# Engineering a Minibinder Against a Legionella YjbQ Family Protein

The target was a YjbQ family protein from Legionella.

Target sequence: MVQHDIIKLPPKPYGAHLITNEVMQKITLRGTGLLHLFIQHTSAALALNENASPDVLIDLNHFFTQLVPEHQHYRHDIEGPDDMPAHIKSILCGSSLTIPFQENKLLLGVWQGIYLMEFRKQAGARTIVASQLI

Starting binder sequence: GELEFFEFFEDLSPEQQEAWIREAQEVQDANLIYNVKQQAADLSPEEQQDILDQFEKRFLASAPGEYDDLYDAAKSRLEEIFAAAQ

A model of the two together, with the target as the first chain:
Amino acid sequence: MVQHDIIKLPPKPYGAHLITNEVMQKITLRGTGLLHLFIQHTSAALALNENASPDVLIDLNHFFTQLVPEHQHYRHDIEGPDDMPAHIKSILCGSSLTIPFQENKLLLGVWQGIYLMEFRKQAGARTIVASQLI
Amino acid sequence: GELEFFEFFEDLSPEQQEAWIREAQEVQDANLIYNVKQQAADLSPEEQQDILDQFEKRFLASAPGEYDDLYDAAKSRLEEIFAAAQ
Repeated sequence: MVQHDIIKLPPKPYGAHLITNEVMQKITLRGTGLLHLFIQHTSAALALNENASPDVLIDLNHFFTQLVPEHQHYRHDIEGPDDMPAHIKSILCGSSLTIPFQENKLLLGVWQGIYLMEFRKQAGARTIVASQLI
Repeated sequence: GELEFFEFFEDLSPEQQEAWIREAQEVQDANLIYNVKQQAADLSPEEQQDILDQFEKRFLASAPGEYDDLYDAAKSRLEEIFAAAQ
């Protein structure tokens, strides 16, 4: 059985954003199953990463900025210099996560959090579809 | 809170860097506390102590200096959760 919930996140600046609590506030887990999160965008991504140490976020932001620089020529440039880099970074990070849950609780490690990876500098709101496979 | 946009942390002013670290640390601490609340009943005393030790180590590595108020608040909250889970 599959249940879908729509999660709308307010605009966030470029970089990694810990969203575990924002996601969990907008869904109610039903027993035991798999939670699938799917981002409905091509310029942002989802990831699991450490929920401690702000320097992890500093290093992630720096790494992705240098990995796909805006100062290269991209044929697709009509939506600004950060758009094609955001597409590339989004493909590299991925658009979905599957997280098991048991007895209404996510089975995340203590140090694990759900991240929105925002790759646009002036992003709008982002939409995530949360599906429970029970 | 509202985090400042940056591609390179070093381009922020010292005041902006401090504010950014504080907000990032607060959000991360809240997520850690959430995860610990979900799991506390299943953690041994040794696992609980390891979490406290790792929190201190990671906090000092990432947010050294003038953030003792954040450290104390989060540590106290974790200790309360572990005590209640006995």

All structures, and all effects of replacements on binding, were computed rather than measured.

## Round 1

Changing the binder's isoleucine 21 to leucine and lysine 37 to glutamate left predicted affinity about as it was. Both sat in the first helix. Leu21 rested more fully against target Pro54 than isoleucine had, while position 37 had no lasting target contact with either charge. Neither replacement was kept.

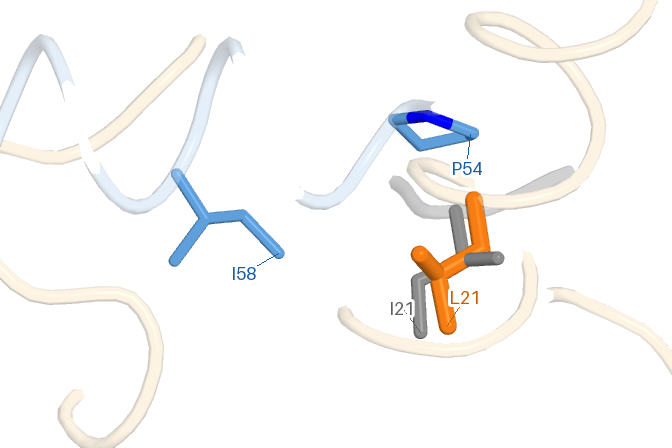
Isoleucine 21 to leucine near target Pro54 and Ile58, with the old side chain gray, the new one orange and target residues blue. Each close-up shows one of several predicted models, with close polar atoms joined by dashes; the text counts only contacts that most of the models share.

## Round 2

Put simply, changing phenylalanine 5 to glutamate made the binder stick more tightly in the prediction. In the N-terminal loop, Phe5 had lain against target Tyr14 and Lys121. Glutamate kept those contacts, reached target Pro13 and hydrogen-bonded to the target backbone at Tyr14 and Gln122. A phenyl ring cannot form such bonds, which probably explained the gain. This became the best design so far.

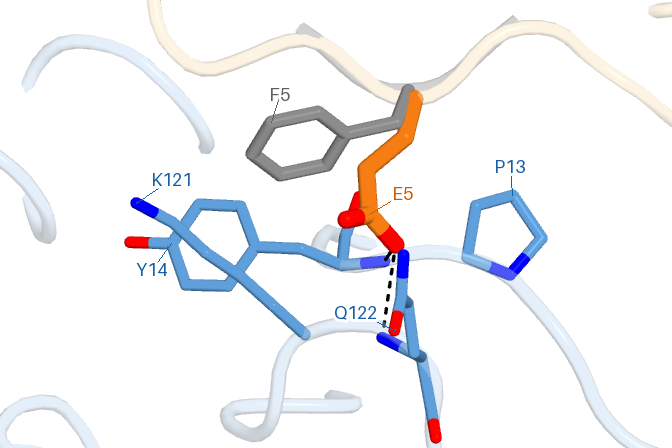
Phenylalanine 5 to glutamate, with target Pro13, Tyr14, Lys121 and Gln122.

## Round 3

The binder with asparagine 31 changed to serine was predicted to grip the target about as tightly. Asn31, in the first helix, had touched target Leu18, Thr20 and Asn51 and hydrogen-bonded to Thr20. Serine stayed against Leu18 and bonded to Asn51 instead, apparently an even trade. Asparagine was retained.

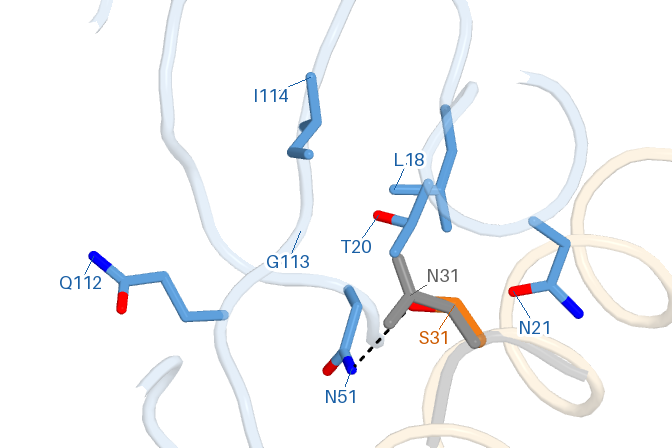
Asparagine 31 to serine, with target residues including Leu18, Thr20 and Asn51.

## Round 4

The variant combining glutamine 38 to lysine and serine 62 to alanine was predicted to lose a great deal of affinity. Lys38 remained against target Lys105 and added a hydrogen bond to it through its own backbone. In the second helix, Ala62 met target Ser53, where serine had only grazed nearby residues.

Repulsion between the lysines was possible, but the contacts did not explain so large a loss, and neither replacement was tested alone. Both were discarded.

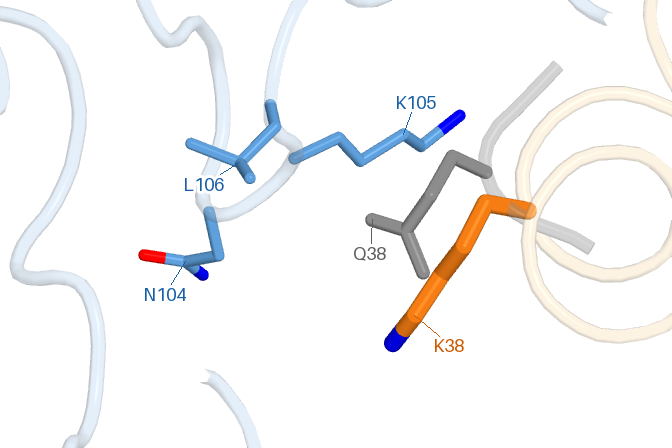
Glutamine 38 to lysine, with target Asn104, Lys105 and Leu106.

## Round 5

Computed binding after changing valine 27 to threonine was on par with that of the best design so far. Both side chains leaned from the first helix onto target Leu18, and their similar branched shapes probably made them interchangeable. Binder Ser62 gained a hydrogen bond to target Ser53, without evident benefit. Valine stayed.

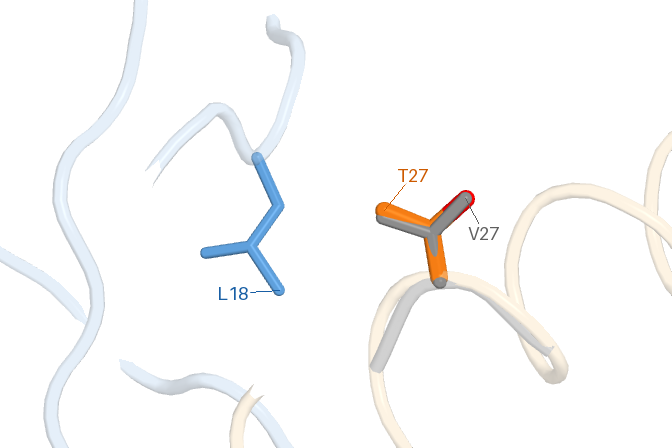
Valine 27 to threonine, with target Leu18.

## Round 6

Changing alanine 24 to valine and glutamine 28 to methionine improved predicted affinity. These positions lay one turn apart on the first helix. Valine kept alanine's contact with target Pro54 and extended to Leu57. Methionine occupied glutamine's place against target Leu18 and the stretch from Asn51 to Pro54, giving up a hydrogen bond to the Ser53 backbone but also reaching Leu57.

Fuller burial of nonpolar surface plausibly outweighed the lost bond, although neither replacement could be credited alone. Both were carried forward alongside Glu5.

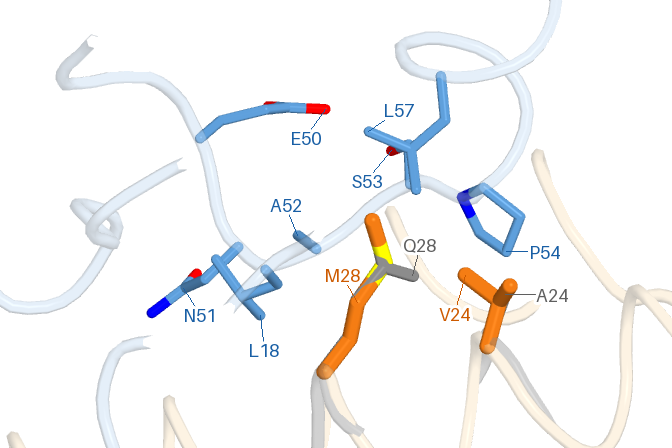
Alanine 24 to valine and glutamine 28 to methionine, with target residues including Leu18, Ser53, Pro54 and Leu57.

## Round 7

Changing tryptophan 20 to phenylalanine made the modelled binder stick less tightly. From the first helix, the broad indole ring had spanned target Pro54, Leu57 and Ile58, whereas phenylalanine reached only Ile58. Binder Ile21 picked up contact with Pro54, but the smaller ring probably left this hydrophobic patch less well covered. Tryptophan was retained.

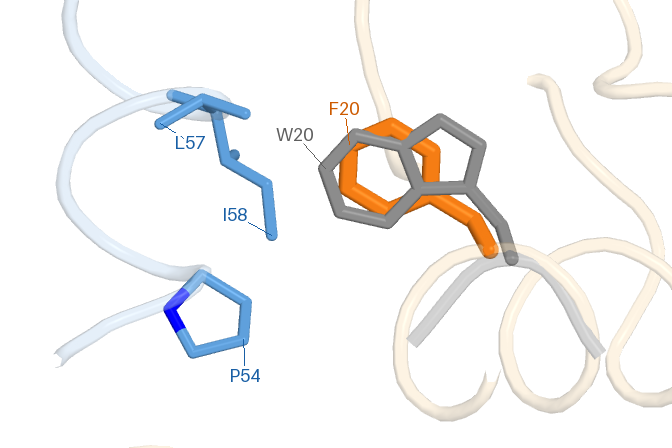
Tryptophan 20 to phenylalanine, with target Pro54, Leu57 and Ile58.

## Round 8

The form carrying asparagine 31 to tyrosine and isoleucine 51 to valine was expected to grip less tightly. Tyrosine reached target Asn21 but lost the Asn51 contact and the hydrogen bond to Thr20. In the binder's second helix, Val51 still met target Trp111 but fell short of Val110. Binder Met28 also parted from target Leu18. Crowding by tyrosine, a gap left by valine, or both could have been responsible, and the pair was dropped.

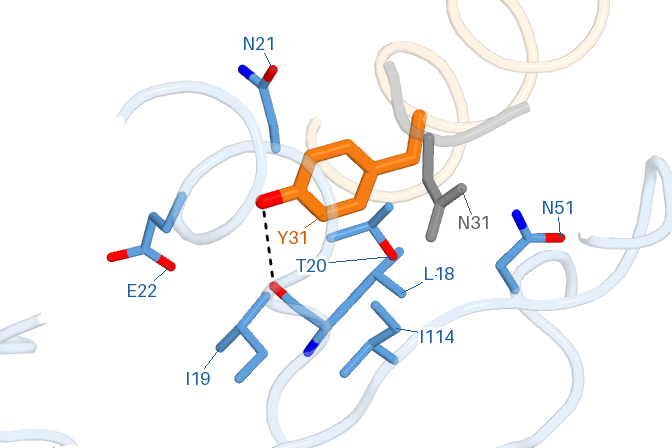
Asparagine 31 to tyrosine, with target residues including Leu18, Thr20, Asn21 and Asn51.

## Round 9

The alanine 30 to valine variant roughly kept the predicted affinity of the best design so far. Either side chain merely brushed target Asn21, suggesting that extra bulk at this edge of the first helix had little to engage. Alanine stayed.

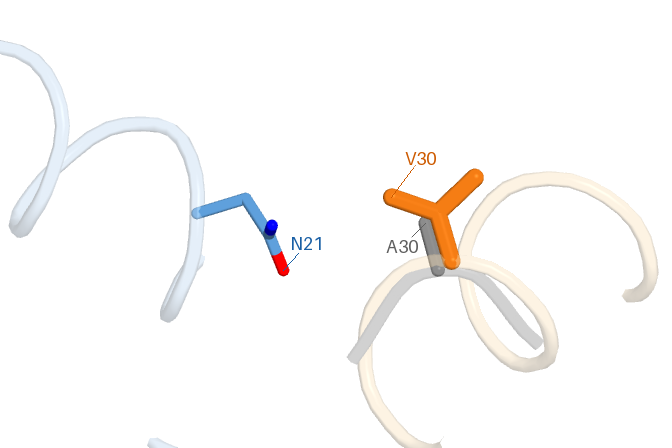
Alanine 30 to valine, with target Asn21.

## Round 10

Modelled binding after changing serine 13 to threonine and asparagine 31 to serine was comparable to that of the best design so far. Loop position 13 made no persistent target contact in either form. Ser31 again exchanged a hydrogen bond to target Thr20 for one to Asn51, as in round 3. Neither replacement was adopted.

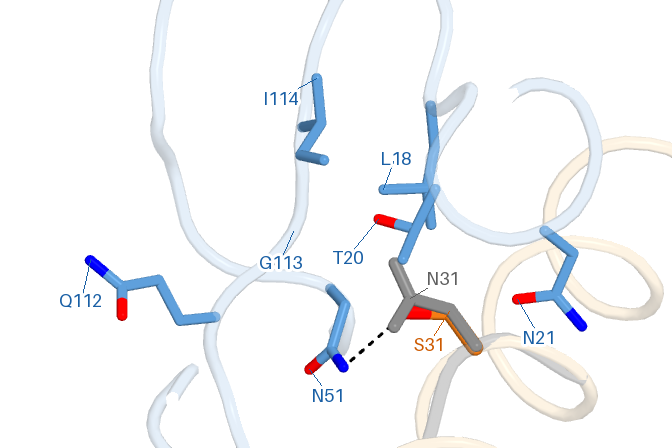
Asparagine 31 to serine, with target residues including Leu18, Thr20 and Asn51.

## Round 11

Changing methionine 28 to phenylalanine and tyrosine 34 to arginine weakened predicted affinity. Phe28 kept methionine's partners and added target Tyr115. Farther along the first helix, Arg34 preserved tyrosine's contact with target Met24 but not with Thr20. The rigid ring might have fitted less comfortably than flexible methionine, or arginine might have substituted poorly for an aromatic face. Both were set aside.

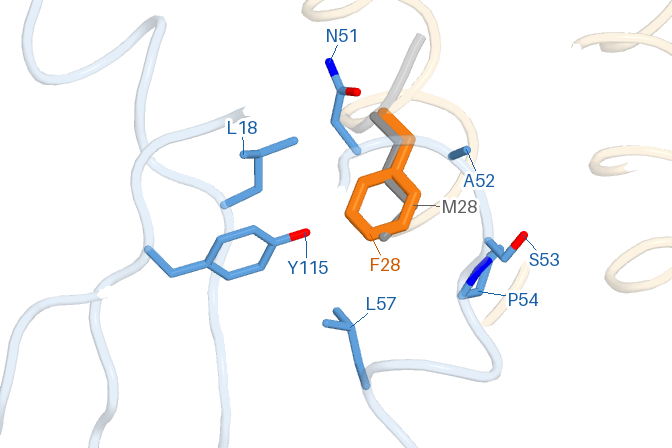
Methionine 28 to phenylalanine, with target residues including Leu18, Pro54, Leu57 and Tyr115.

## Round 12

Changing serine 62 to histidine left the binder predicted to stick much as before. The residue's contact shifted from target Ser53 to Pro54, and binder Arg58 lost its salt bridge with target Glu50. Either that bridge contributed little or the new contact offset it. Serine was retained.

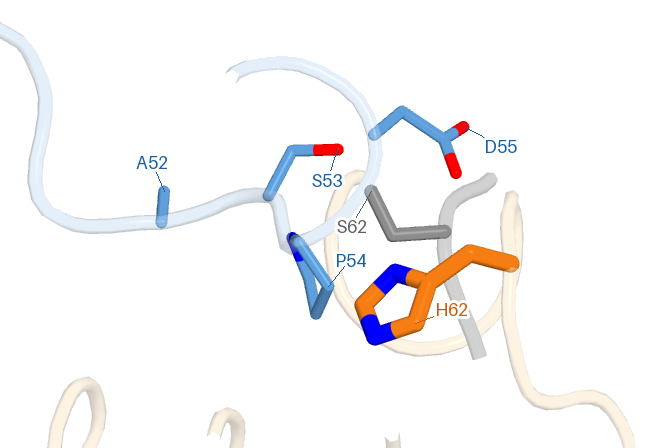
Serine 62 to histidine, with target Ala52, Ser53, Pro54 and Asp55.

## Round 13

The form combining valine 24 to alanine and valine 27 to aspartate gripped less tightly in the prediction. Ala24 no longer reached target Leu57, and Asp27 scarcely met target Leu18. Threonine had been tolerated at position 27, but a charge is costlier to bury beside leucine. That penalty, reduced packing at position 24, or both probably caused the decline. The valines stayed.

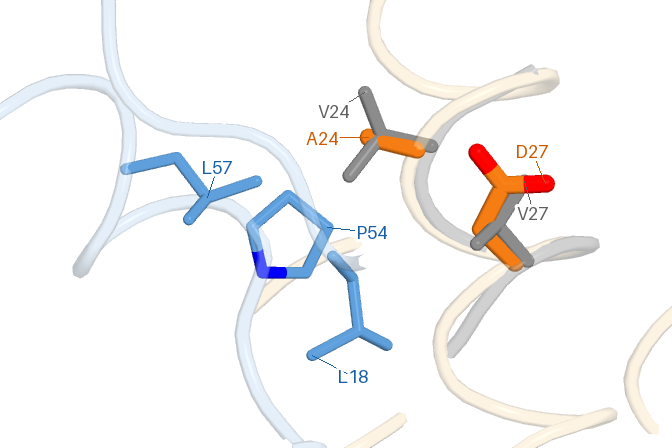
Valine 24 to alanine and valine 27 to aspartate, with target Leu18, Pro54 and Leu57.

## Round 14

The leucine 32 to asparagine variant was predicted to lose affinity. Leu32, in the first helix, had nestled against target Val110 and Trp111. Asparagine still touched Trp111 and hydrogen-bonded to target Asn51 and the Val110 backbone. These bonds apparently failed to repay the lost hydrophobic packing and the cost of stripping water from an amide. Leucine was kept.

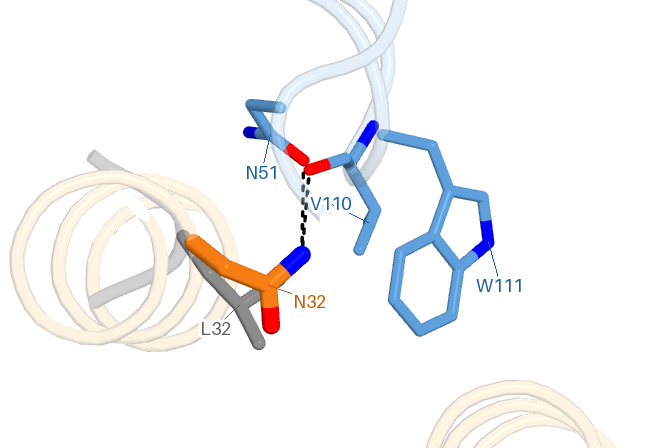
Leucine 32 to asparagine, with target Asn51, Val110 and Trp111.

## Round 15

Computed binding after changing glutamate 5 to alanine and methionine 28 to lysine was worse than that of the best design so far. Ala5 lost the hydrogen bonds to the target backbone and only skimmed Pro13 and Tyr14. Lys28 kept methionine's contacts and bonded to target Tyr115 and the backbone of Glu50 and Ser53, but brought a charge into a partly nonpolar site. Either replacement could have caused the loss, and neither was kept.

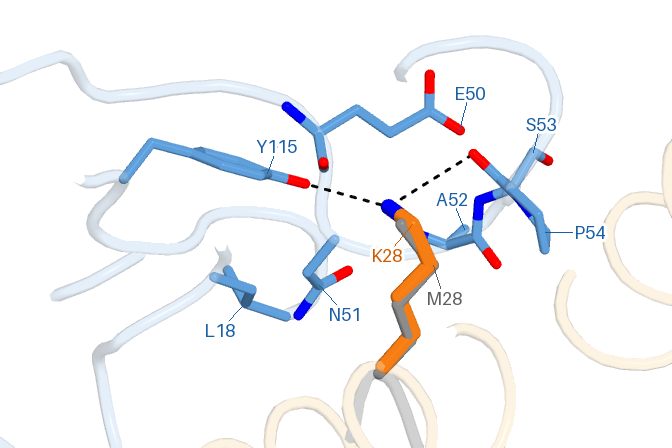
Methionine 28 to lysine, with target residues including Leu18, Glu50, Ser53 and Tyr115.

## Round 16

Changing glutamate 7 to glutamine left predicted affinity essentially unchanged. In the binder's loop, Glu7 had formed a salt bridge with target Lys121 while lying near the like charge of target Glu70. Glutamine gave up the bridge but hydrogen-bonded to Glu70, so the effects plausibly cancelled. Glutamate remained.

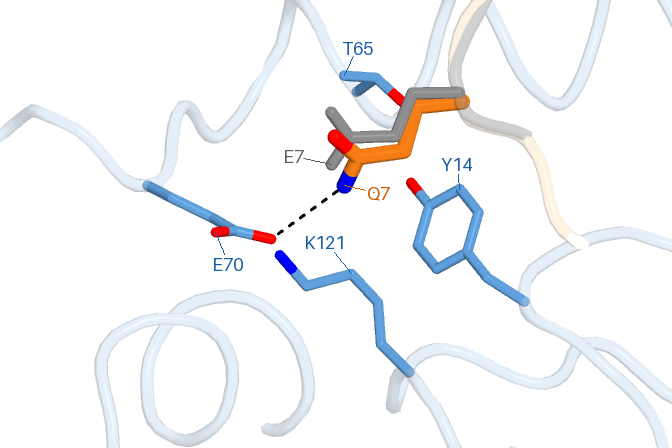
Glutamate 7 to glutamine, with target Tyr14, Thr65, Glu70 and Lys121.

## Round 17

Changing glutamine 25 to glutamate and isoleucine 51 to methionine made the binder stick less tightly in the model. In the first helix, Glu25 largely lost glutamine's contact with target Pro54, while binder Met51 met target Val110 and Trp111 as isoleucine had. These modest differences did not clearly explain the result. Both replacements were rejected.

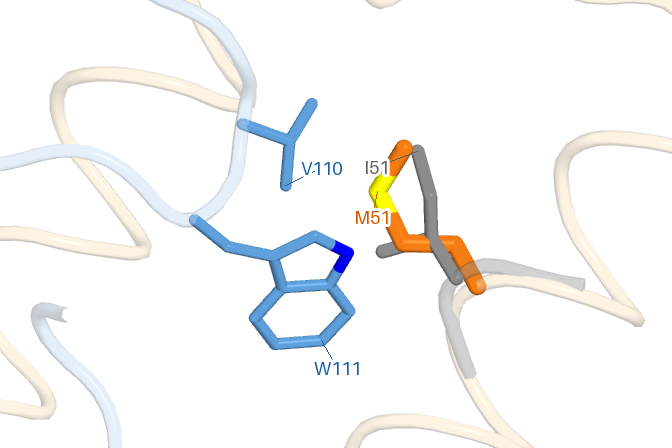
Isoleucine 51 to methionine, with target Val110 and Trp111.

## The final design

The overall best design carried phenylalanine 5 to glutamate, alanine 24 to valine and glutamine 28 to methionine. Its predicted binding was far better than that of the starting design, and its interface was modelled with confidence.

Final binder sequence: GELEEFEFFEDLSPEQQEAWIREVQEVMDANLIYNVKQQAADLSPEEQQDILDQFEKRFLASAPGEYDDLYDAAKSRLEEIFAAAQ

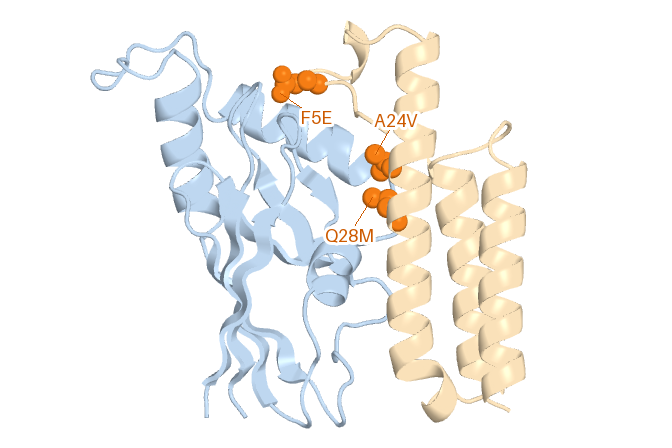
The final complex, with the target pale blue, the binder pale orange and side chains that differ from the start as orange spheres.

## What this target wants from a binder

The predictions favored nonpolar coverage of two target regions. Binder Trp20, Val24, Val27 and Met28 together covered target Leu18, Pro54, Leu57 and Ile58, with a broad aromatic ring preferred at 20. Valine at 24 and flexible methionine at 28 were supported as a pair. Binder Leu32 and Ile51 supplied branched hydrophobic side chains for target Val110 and Trp111.

Among polar residues, the predictions favored glutamate at binder position 5, within reach of the target backbone, and accepted either asparagine or serine at 31. Binder Asn35 and Gln39 also bonded to the target backbone, and Phe6, Phe8 and Phe9 lined a target helix, but none of these was varied.

The predictions argued directly against a smaller ring at 20 or an amide at 32, even one that added hydrogen bonds. Evidence from paired replacements, and therefore less certain, discouraged new charges at 25, 27, 28 and 34, a bulky ring at 28 or 31, and especially lysine at 38 combined with alanine at 62.